# Changing a nanobody at the surface of a nucleotidyltransferase domain protein

The target is a nucleotidyltransferase domain-containing protein from Catalinimonas.

Target sequence: MKIHNNIPQQVKEAVLALDSEAEVVLFGSQARGDSHEESDWDFLIISDKLAQKEEKRRLRSVLLDMELQDEVIISQIVMTPNEWKRSTGMPLYEEITNEGQWV

Starting nanobody, numbered sequentially along the chain: QVQLQESGGGLVQAGGSLRLSCAASAADFGAAGMGWYRQAPGKERAAAAAAGLGGRTSAADSVKGRFTISRDNAKNTVYLQMNSLKPEDTAVYYCAAKWLGLGGKLYWGQGTQVTVSS

Structure prediction before any mutation:
């Protein structure tokens, strides 16, 4: 089985193909560097378009294909820019700003 | 409103060092991604070093090992330590900042000239 080499870049490319103005941030153990073999790849995606129900479903389908191909688990949170702004002071905001990685 | 002011540029001999500073006037400096870009004569502006989220830093291959970006959130200031300078490092150096949720928009300083003589 081929070792997957760049999950963050592949996710970024897939997301930007659906919305070229989206922002993608890796967080969680993969961003901190304390992951193990079975750790999820956690992403925050900021996009007005991809937060819509139909577009979110399309994104999930693309990510599922990547999960199957590379045998990884990709977990995503999609927020609009306004939802991100309103998250100031909440735990996820702190985790992203202290530990996240722009992809 | 975001304002960035660079300082520390000047004329230096090859092999020398300079330290650039960028003072930021912004309410949420700690959550910003900060970077240094440079534009050599006749060339496009290009990234030289970046300080991203989570304390991560990066540098372009052409300056890796010679340039170090750092930041002091208490002073709202980002620095670029430039060592082992070469004539090809001659450029206008710009401080830049961005925040998540603004569509990747970069805010720019006015620039500071660095000239490296042989």
């Amino acid at each position: 089985m081929k070792i997957h080499n760049n999950i963050p870049q592949q996710v970024k490319e897939a997301v930007l193909a659906l919305d070229s103005e989206a922002e993608v941030v890796l967080f969680g153990s993969q961003a901190r560097g304390d992951s193990h073999e079975e750790s999820d790849w956690d992403f925050l995606i900021i996009s007005d378009k991809l937060a819509q129900k139909e577009e979110k479903r399309r994104l999930r389908s693309v990510l599922l294909d990547m999960e199957l191909q590379d045998e990884v688990i990709i977990s995503q949170i999609v927020m609009t820019p306004n939802e991100w702004k309103r998250s100031t002071g909440m735990p996820l905001y702190e985790e992203i700003t202290n530990e996240g990685q722009w992809v | 409103q975001v304002q960035l002011q660079e300082s520390g540029g000047g004329l230096v001999q090859a092999g020398g060092s300079l330290r650039l500073s960028c003072a930021a006037s912004a309410a949420d400096f700690g959550a910003a991604g900060m970077g240094w870009y440079r534009q050599a004569p006749g060339k496009e502006r290009a990234a030289a070093a970046a300080a991203g989220l989570g304390g991560r830093t990066s540098a372009a291959d052409s300056v890796k090992g010679r340039f170090t970006i750092s930041r002091d959130n208490a002073k709202n200031t980002v620095y670029l330590q430039m060592n082992s300078l070469k004539p090809e490092d001659t450029a206008v150096y710009y401080c830049a900042a961005k925040w998540l949720g603004l569509g990747g928009k970069l805010y720019w300083g006015q620039g500071t000239q660095v000239t490296v003589s042989s």

Every structure and binding outcome here was computed, and nothing was measured.

## 1. K98->R

The binder's K98, in CDR3, lay against the target's W102. With K98->R, the candidate ranked lower than the starting design, which remained the current lead. No reliable pose emerged. Arginine keeps the positive charge, so its broader tip may have fitted less well beside the tryptophan.

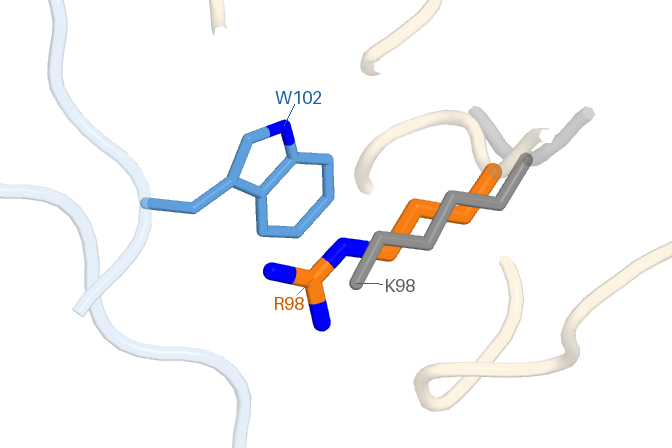
K98->R beside the target's W102, with the old side chain in gray, the new one in orange and target residues in blue. Throughout, dashed lines are the polar contacts of just the one model drawn; the description keeps to bonds found in a majority of the models.

## 2. L102->V and G103->P

The binder's L102 and G103, both in CDR3, only grazed the target's E23. Together, L102->V and G103->P were predicted to be very damaging, and neither was kept. The binder could not be placed with confidence. Proline removes a backbone NH and valine branches close to the backbone, so either might have disturbed the loop.

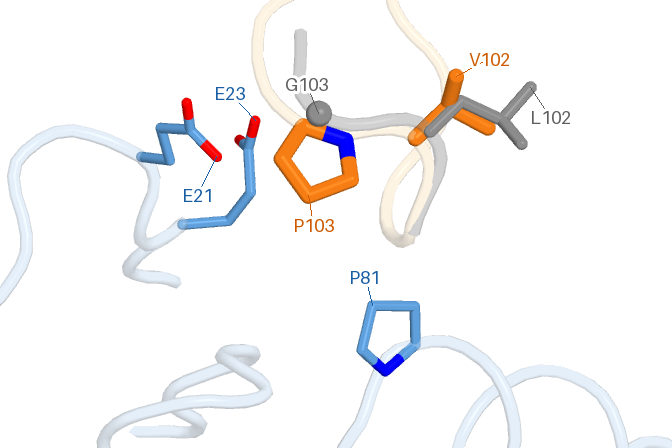
L102->V and G103->P near the target's E21, E23 and P81.

## 3. L100->I

In CDR3, L100 rested on a hydrophobic patch formed by the target's V25, I46, W84 and W102. The candidate carrying L100->I ranked higher and became the current lead.

Isoleucine kept those contacts and added a hydrogen bond from its backbone to W84. Elsewhere, the binder's L53 reached the target's T97, G54 made a backbone-to-backbone hydrogen bond with the target's N98, and the backbone of the binder's L102 bonded to E23. Moving the side-chain branch nearer the backbone may have seated the loop better without sacrificing hydrophobic packing.

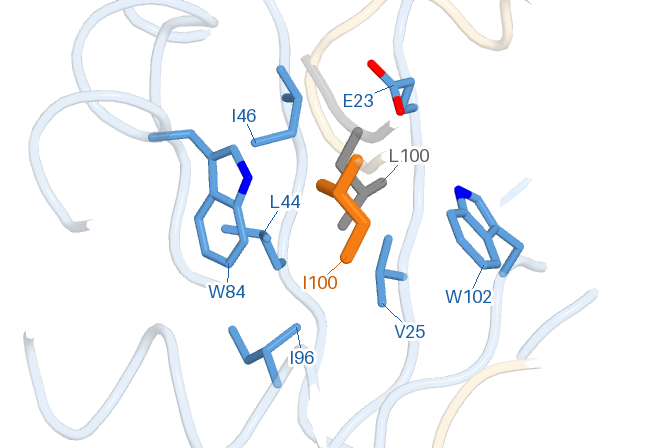
L100->I among the target's V25, I46, W84 and W102.

## 4. G104->Y

The change G104->Y put a large ring at a CDR3 position that had brushed the target's E23. The predicted effect was strongly negative, so glycine stayed. With no dependable pose, contacts offered no explanation, though the loop may need backbone angles that glycine adopts most easily.

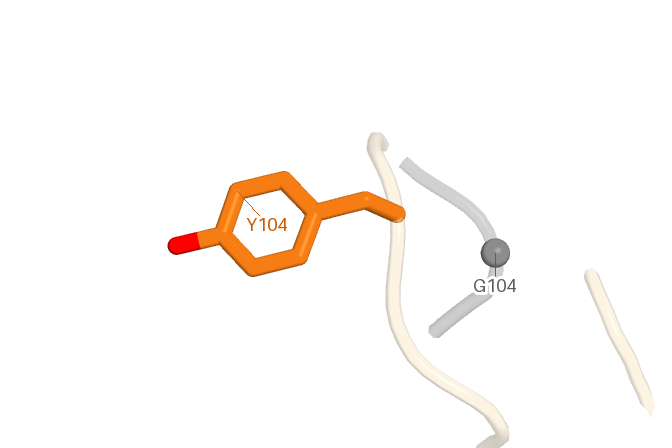
G104->Y laid onto the earlier pose, with no target residue close enough to draw.

## 5. G101->L and G103->A

In the current lead, the binder's G101 and G103 each hydrogen-bonded through the backbone to the target's E23. Combining G101->L with G103->A gave a candidate that was far inferior by the score and was dropped. Its pose was uncertain. Added side chains plausibly hindered the loop's close approach to the glutamate, but neither change could be blamed individually.

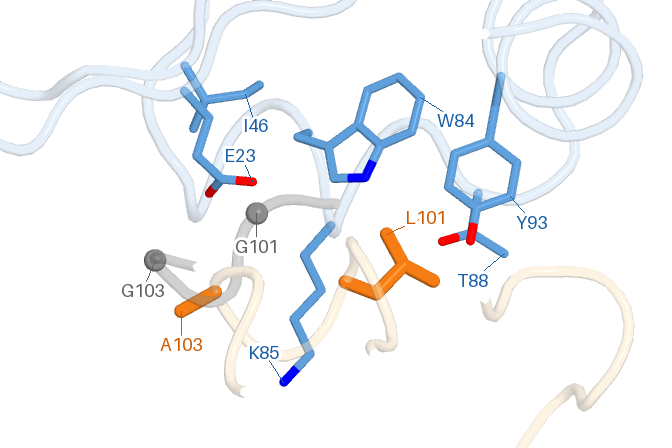
G101->L and G103->A laid onto the earlier pose, near the target's E23, W84 and K85.

## 6. A31->N and G103->R

The binder's A31, in CDR1, touched the target's T97, while G103 made its backbone bond to E23. A31->N and G103->R together ranked much lower and were discarded. No convincing complex was predicted. Arginine might seem a natural partner for E23, but this pair gave up both a compact hydrophobic contact and a flexible glycine, and either loss could have mattered.

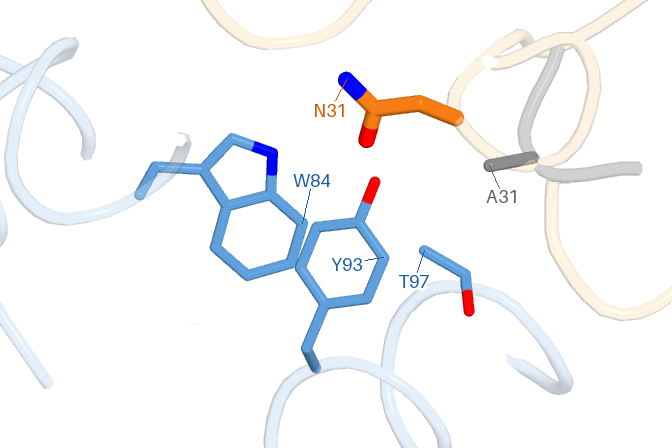
A31->N near the target's W84, Y93 and T97.

## 7. G33->F

G33, in the binder's CDR1, had only marginal contact with the target's W102. G33->F was predicted to destabilize the complex severely, leaving the current lead in place. The resulting pose was unreliable. Aromatic rings can stack, but there was probably little room beside a tryptophan already met by the binder's L53, K98 and I100.

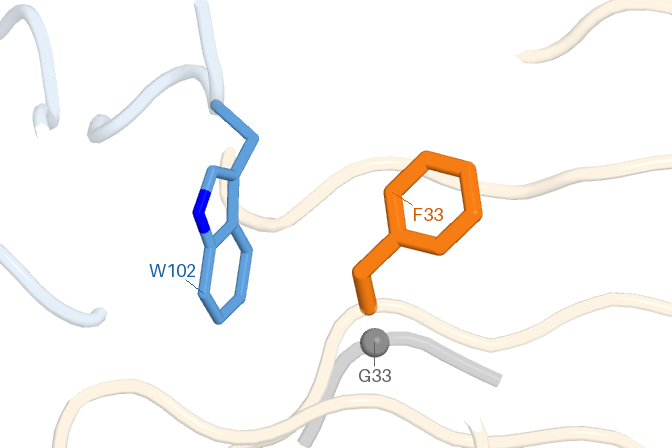
G33->F beside the target's W102.

## 8. A31->Y

Here A31->Y alone enlarged the binder residue resting on the target's T97. The candidate ranked far lower and was set aside. As with the asparagine-containing pair, no trustworthy pose was found, suggesting that the space against this target helix suits a small side chain.

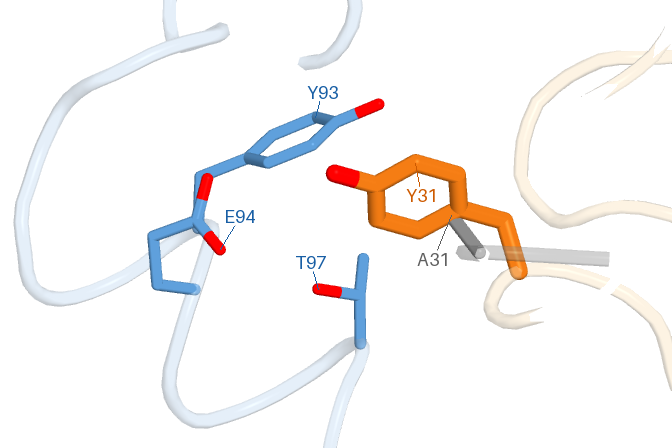
A31->Y near the target's Y93, E94 and T97.

## 9. G30->R

The binder's G30, in CDR1, sat just within reach of the target's T97. G30->R was predicted to be advantageous, and this candidate took over as the current lead.

The arginine formed a salt bridge with E94 on the same target helix. Meanwhile, the binder's A31 and L53 lost contact with T97, and G54 lost its backbone bond to the target's N98. The new charge pairing apparently outweighed those losses.

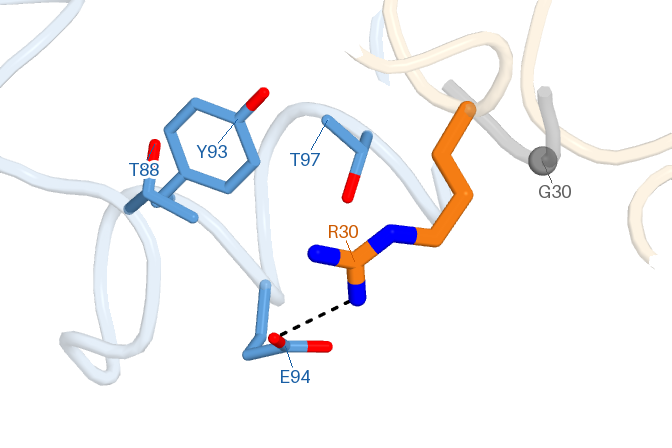
G30->R near the target's Y93, E94 and T97.

## 10. R30->K and L102->Y

The binder's R30 was paired with the target's E94, and its L102 now only skimmed E23. Making R30->K and L102->Y together proved superior by the score, and both were carried forward.

Lysine preserved the salt bridge. The binder's Y102 lay against the target's K85 and bonded to E23 through its backbone. The binder's A31 and L53 also regained T97, and G54 regained the target's N98. A slimmer cation may have let the loops settle, while the tyrosine ring could cover the hydrocarbon stem of K85. This comparison did not separate the contributions.

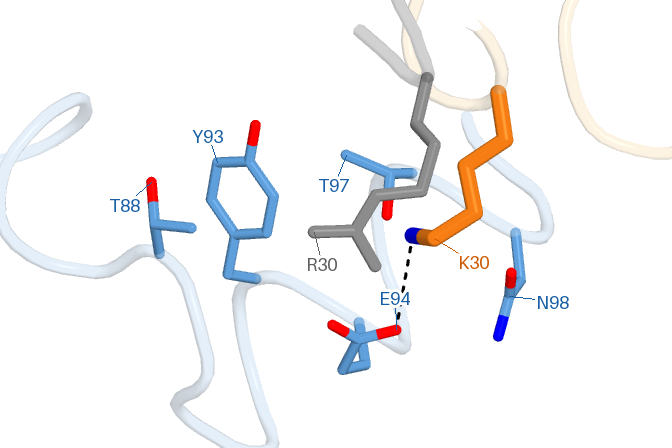
R30->K near the target's E94, T97 and N98.

## 11. I100->L

I100->L restored the starting residue where the binder's isoleucine met the target's V25, I46, W84 and W102. The predicted effect was negative, so isoleucine was retained.

Leucine covered the same patch, kept the backbone bond to W84 and even touched E23, although the binder's L53 lost the target's G100. The similar contacts suggest that isoleucine's advantage lay in its shape, rather than in that hydrogen bond.

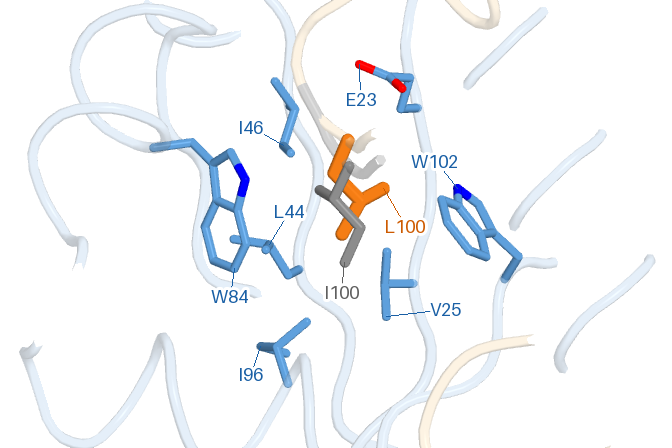
I100->L among the target's E23, V25, I46, W84 and W102.

## 12. R56->G

From CDR2, the binder's R56 hydrogen-bonded to the backbone of the target's A31, E99 and G100 and leaned on Q101. R56->G ranked lower and was not adopted.

Glycine made no consistent contact, and the binder's G54 lost its bond to the target's N98. Arginine's long reach and ability to donate hydrogen bonds to backbone carbonyls probably helped anchor CDR2.

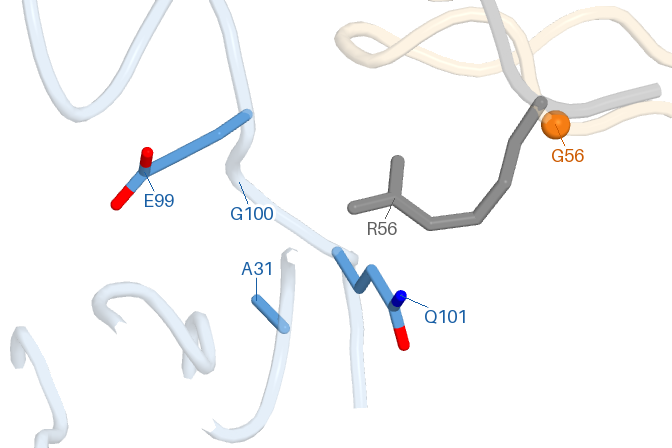
R56->G near the target's A31, E99, G100 and Q101.

## 13. K30->R and K98->R

This candidate applied K30->R and K98->R to the binder lysines that met the target's E94 and W102, respectively. It was inferior by the score, and both lysines stayed.

The arginines kept those partners, and R30 also touched the target's T97. However, the binder's A31 and L53 left T97, and G54 switched its backbone bond from the target's N98 to T97. Preserving charge apparently did not preserve the fit.

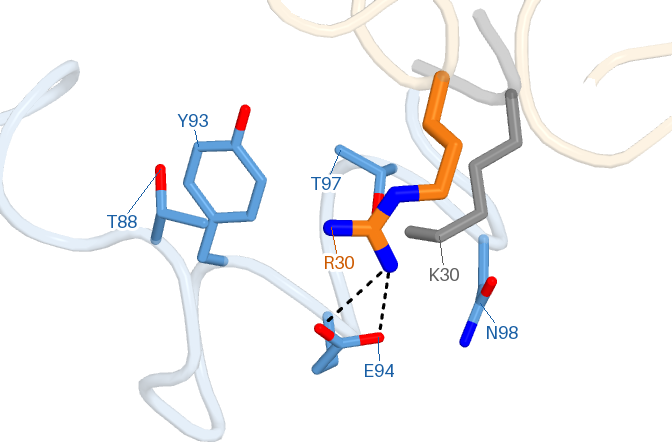
K30->R beside the target's E94, T97 and N98.

## 14. K98->S

K98->S shortened the binder side chain lying on the target's W102. It was predicted to be highly damaging and was rejected. The binder no longer had a well-defined pose. Serine has neither the long hydrocarbon stem nor the positive charge with which lysine can engage an aromatic ring, which could explain the large drop.

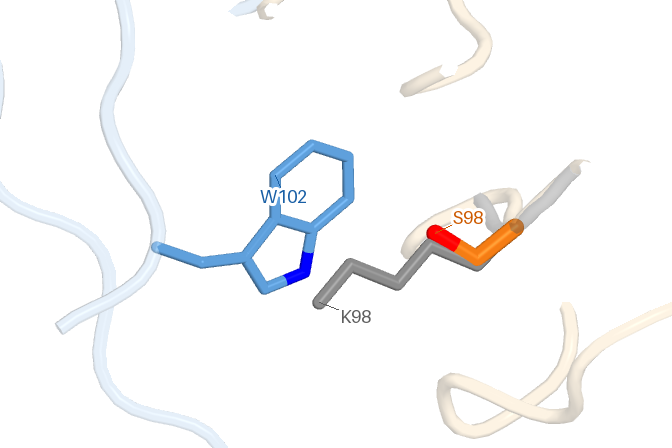
K98->S laid onto the earlier pose, beside the target's W102.

## 15. K30->R

K30->R was made on its own, at the binder's salt bridge to the target's E94. The candidate ranked below the current lead, which kept its lysine.

Arginine held the bridge and touched the target's T97, but the binder's A31 and L53 again lost T97, and G54 lost the target's N98. This isolated a preference for lysine, probably because it reached E94 without displacing neighboring contacts.

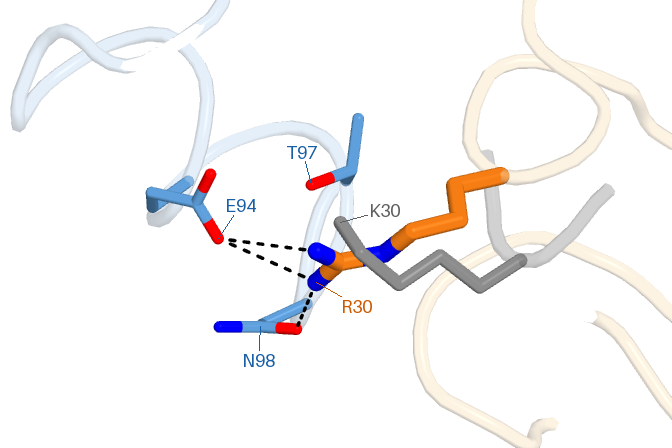
K30->R near the target's E94, T97 and N98.

## 16. K30->R and I100->L

The binder's K30 paired with the target's E94, while I100 occupied the hydrophobic patch around W84. K30->R with I100->L was predicted to destabilize the complex, and the current lead stood.

The salt bridge and hydrophobic packing survived. Once more R30 touched the target's T97 while the binder's A31 and L53 lost it, and G54 shifted from N98 to T97. Each change had ranked lower alone, and neither appeared to compensate for the other.

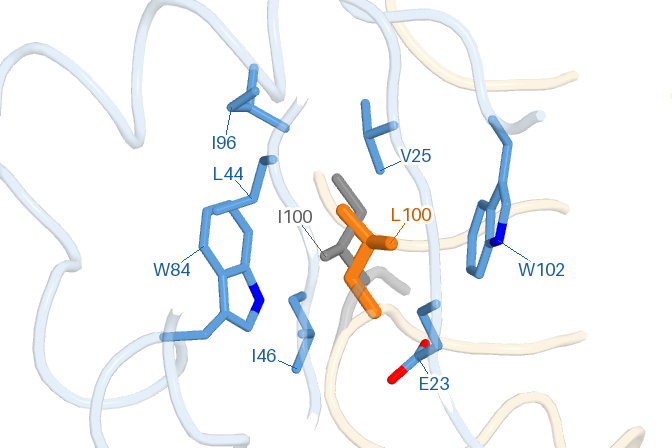
I100->L within the target's V25, I46, W84 and W102 patch.

## 17. K98->R and I100->L

K98->R and I100->L altered CDR3 residues that both touched the target's W102, with I100 also covering V25, I46 and W84. Their combined predicted effect was negative, and neither was kept.

Both replacements retained their partners, and leucine added E23. In CDR2, however, L53 lost the target's G100 and G54 lost its bond to N98. Reshaping the packing around W102 may have nudged this neighboring loop.

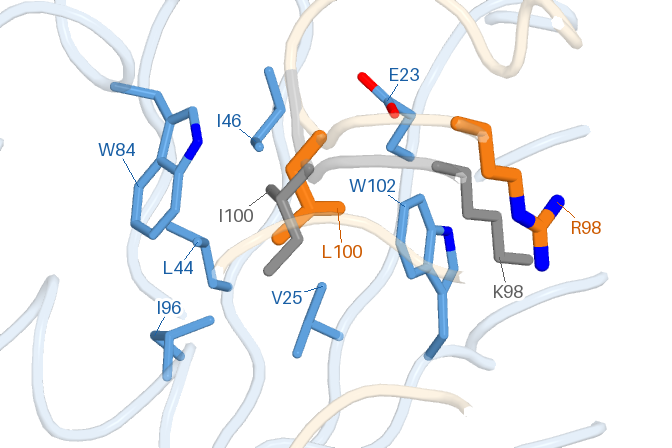
K98->R and I100->L near the target's V25, I46, W84 and W102.

## 18. L53->G

The binder's L53, in CDR2, nestled against the target's T97, G100 and W102. With L53->G, the candidate fell far lower in rank and was abandoned.

Glycine made only glancing contact with the target's T97 and N98. The binder's R56 also lost E99, G100 and Q101, while gaining a bond to the backbone of the target's R32. Leucine therefore seemed both to supply hydrophobic packing and to position the rest of CDR2.

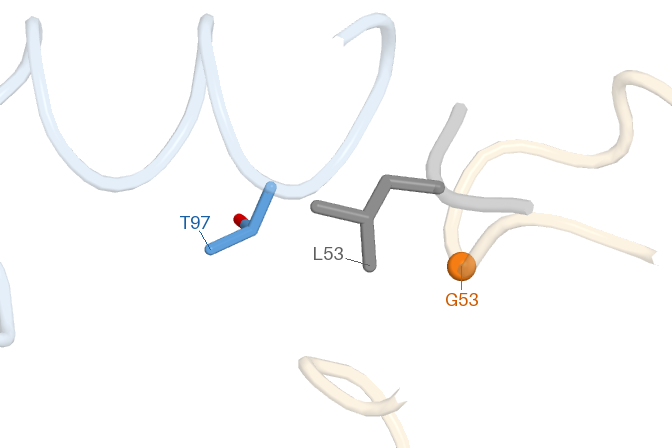
L53->G near the target's T97, with the old binder laid onto the new pose.

## 19. I100->Y and G104->Y

The binder's I100 sat on the target's V25, I46, W84 and W102, and G104 lightly touched E23. I100->Y with G104->Y was far inferior by the score, so the current lead was unchanged. No credible pose emerged. G104->Y had already been very damaging alone in an earlier background, so this result could not show whether the patch accepts tyrosine.

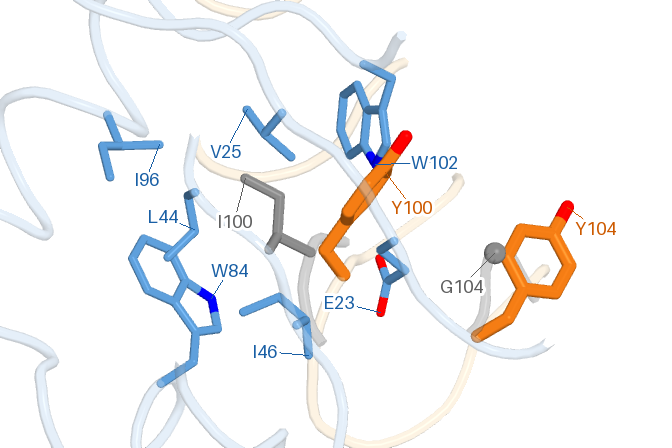
I100->Y and G104->Y laid onto the earlier pose, near the target's E23, V25, I46, W84 and W102.

## What the predictions favor

The best design was candidate 10, which carried G30->K, L100->I and L102->Y relative to the start. It ranked far higher than the starting nanobody, with a confidently predicted interface.

Final sequence: QVQLQESGGGLVQAGGSLRLSCAASAADFKAAGMGWYRQAPGKERAAAAAAGLGGRTSAADSVKGRFTISRDNAKNTVYLQMNSLKPEDTAVYYCAAKWIGYGGKLYWGQGTQVTVSS

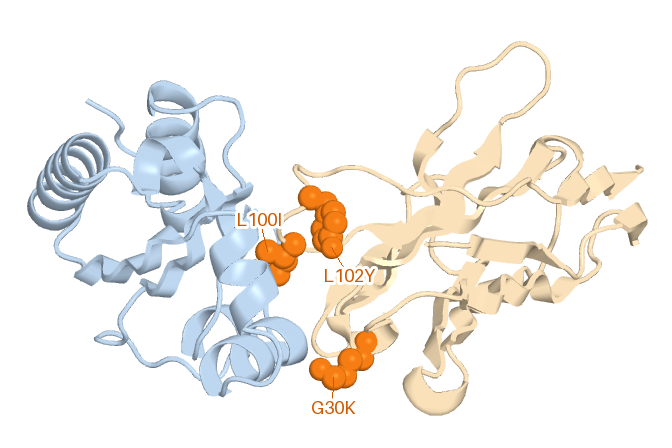
The final complex, with the target in pale blue, the binder in pale orange and side chains that differ from the start as orange spheres.

The predictions favor hydrophobic packing around the target's W102. Binder position 100 suits isoleucine over leucine against V25, I46, W84 and W102, while the binder's L53 and K98 supply long side chains against that same tryptophan.

Around this core, the target's E94 wants a positive partner at binder position 30, preferably lysine, and T97 suits a small residue at 31. The binder's R56 reaches target backbone groups, and G54 bonds to the backbone of the target's N98. The binder's G101, Y102 and G103 present their backbone to E23, with the tyrosine against K85. Neither that tyrosine nor D28, which hydrogen-bonds to the target's Y93, was tested alone.

The predictions argue against large rings at binder positions 31, 33 and 104, against stripping the side chains from 53, 56 or 98, and against arginine in place of lysine at 30 or 98. The glycines at 101 and 103 also look best left alone, although they were only ever changed alongside another residue.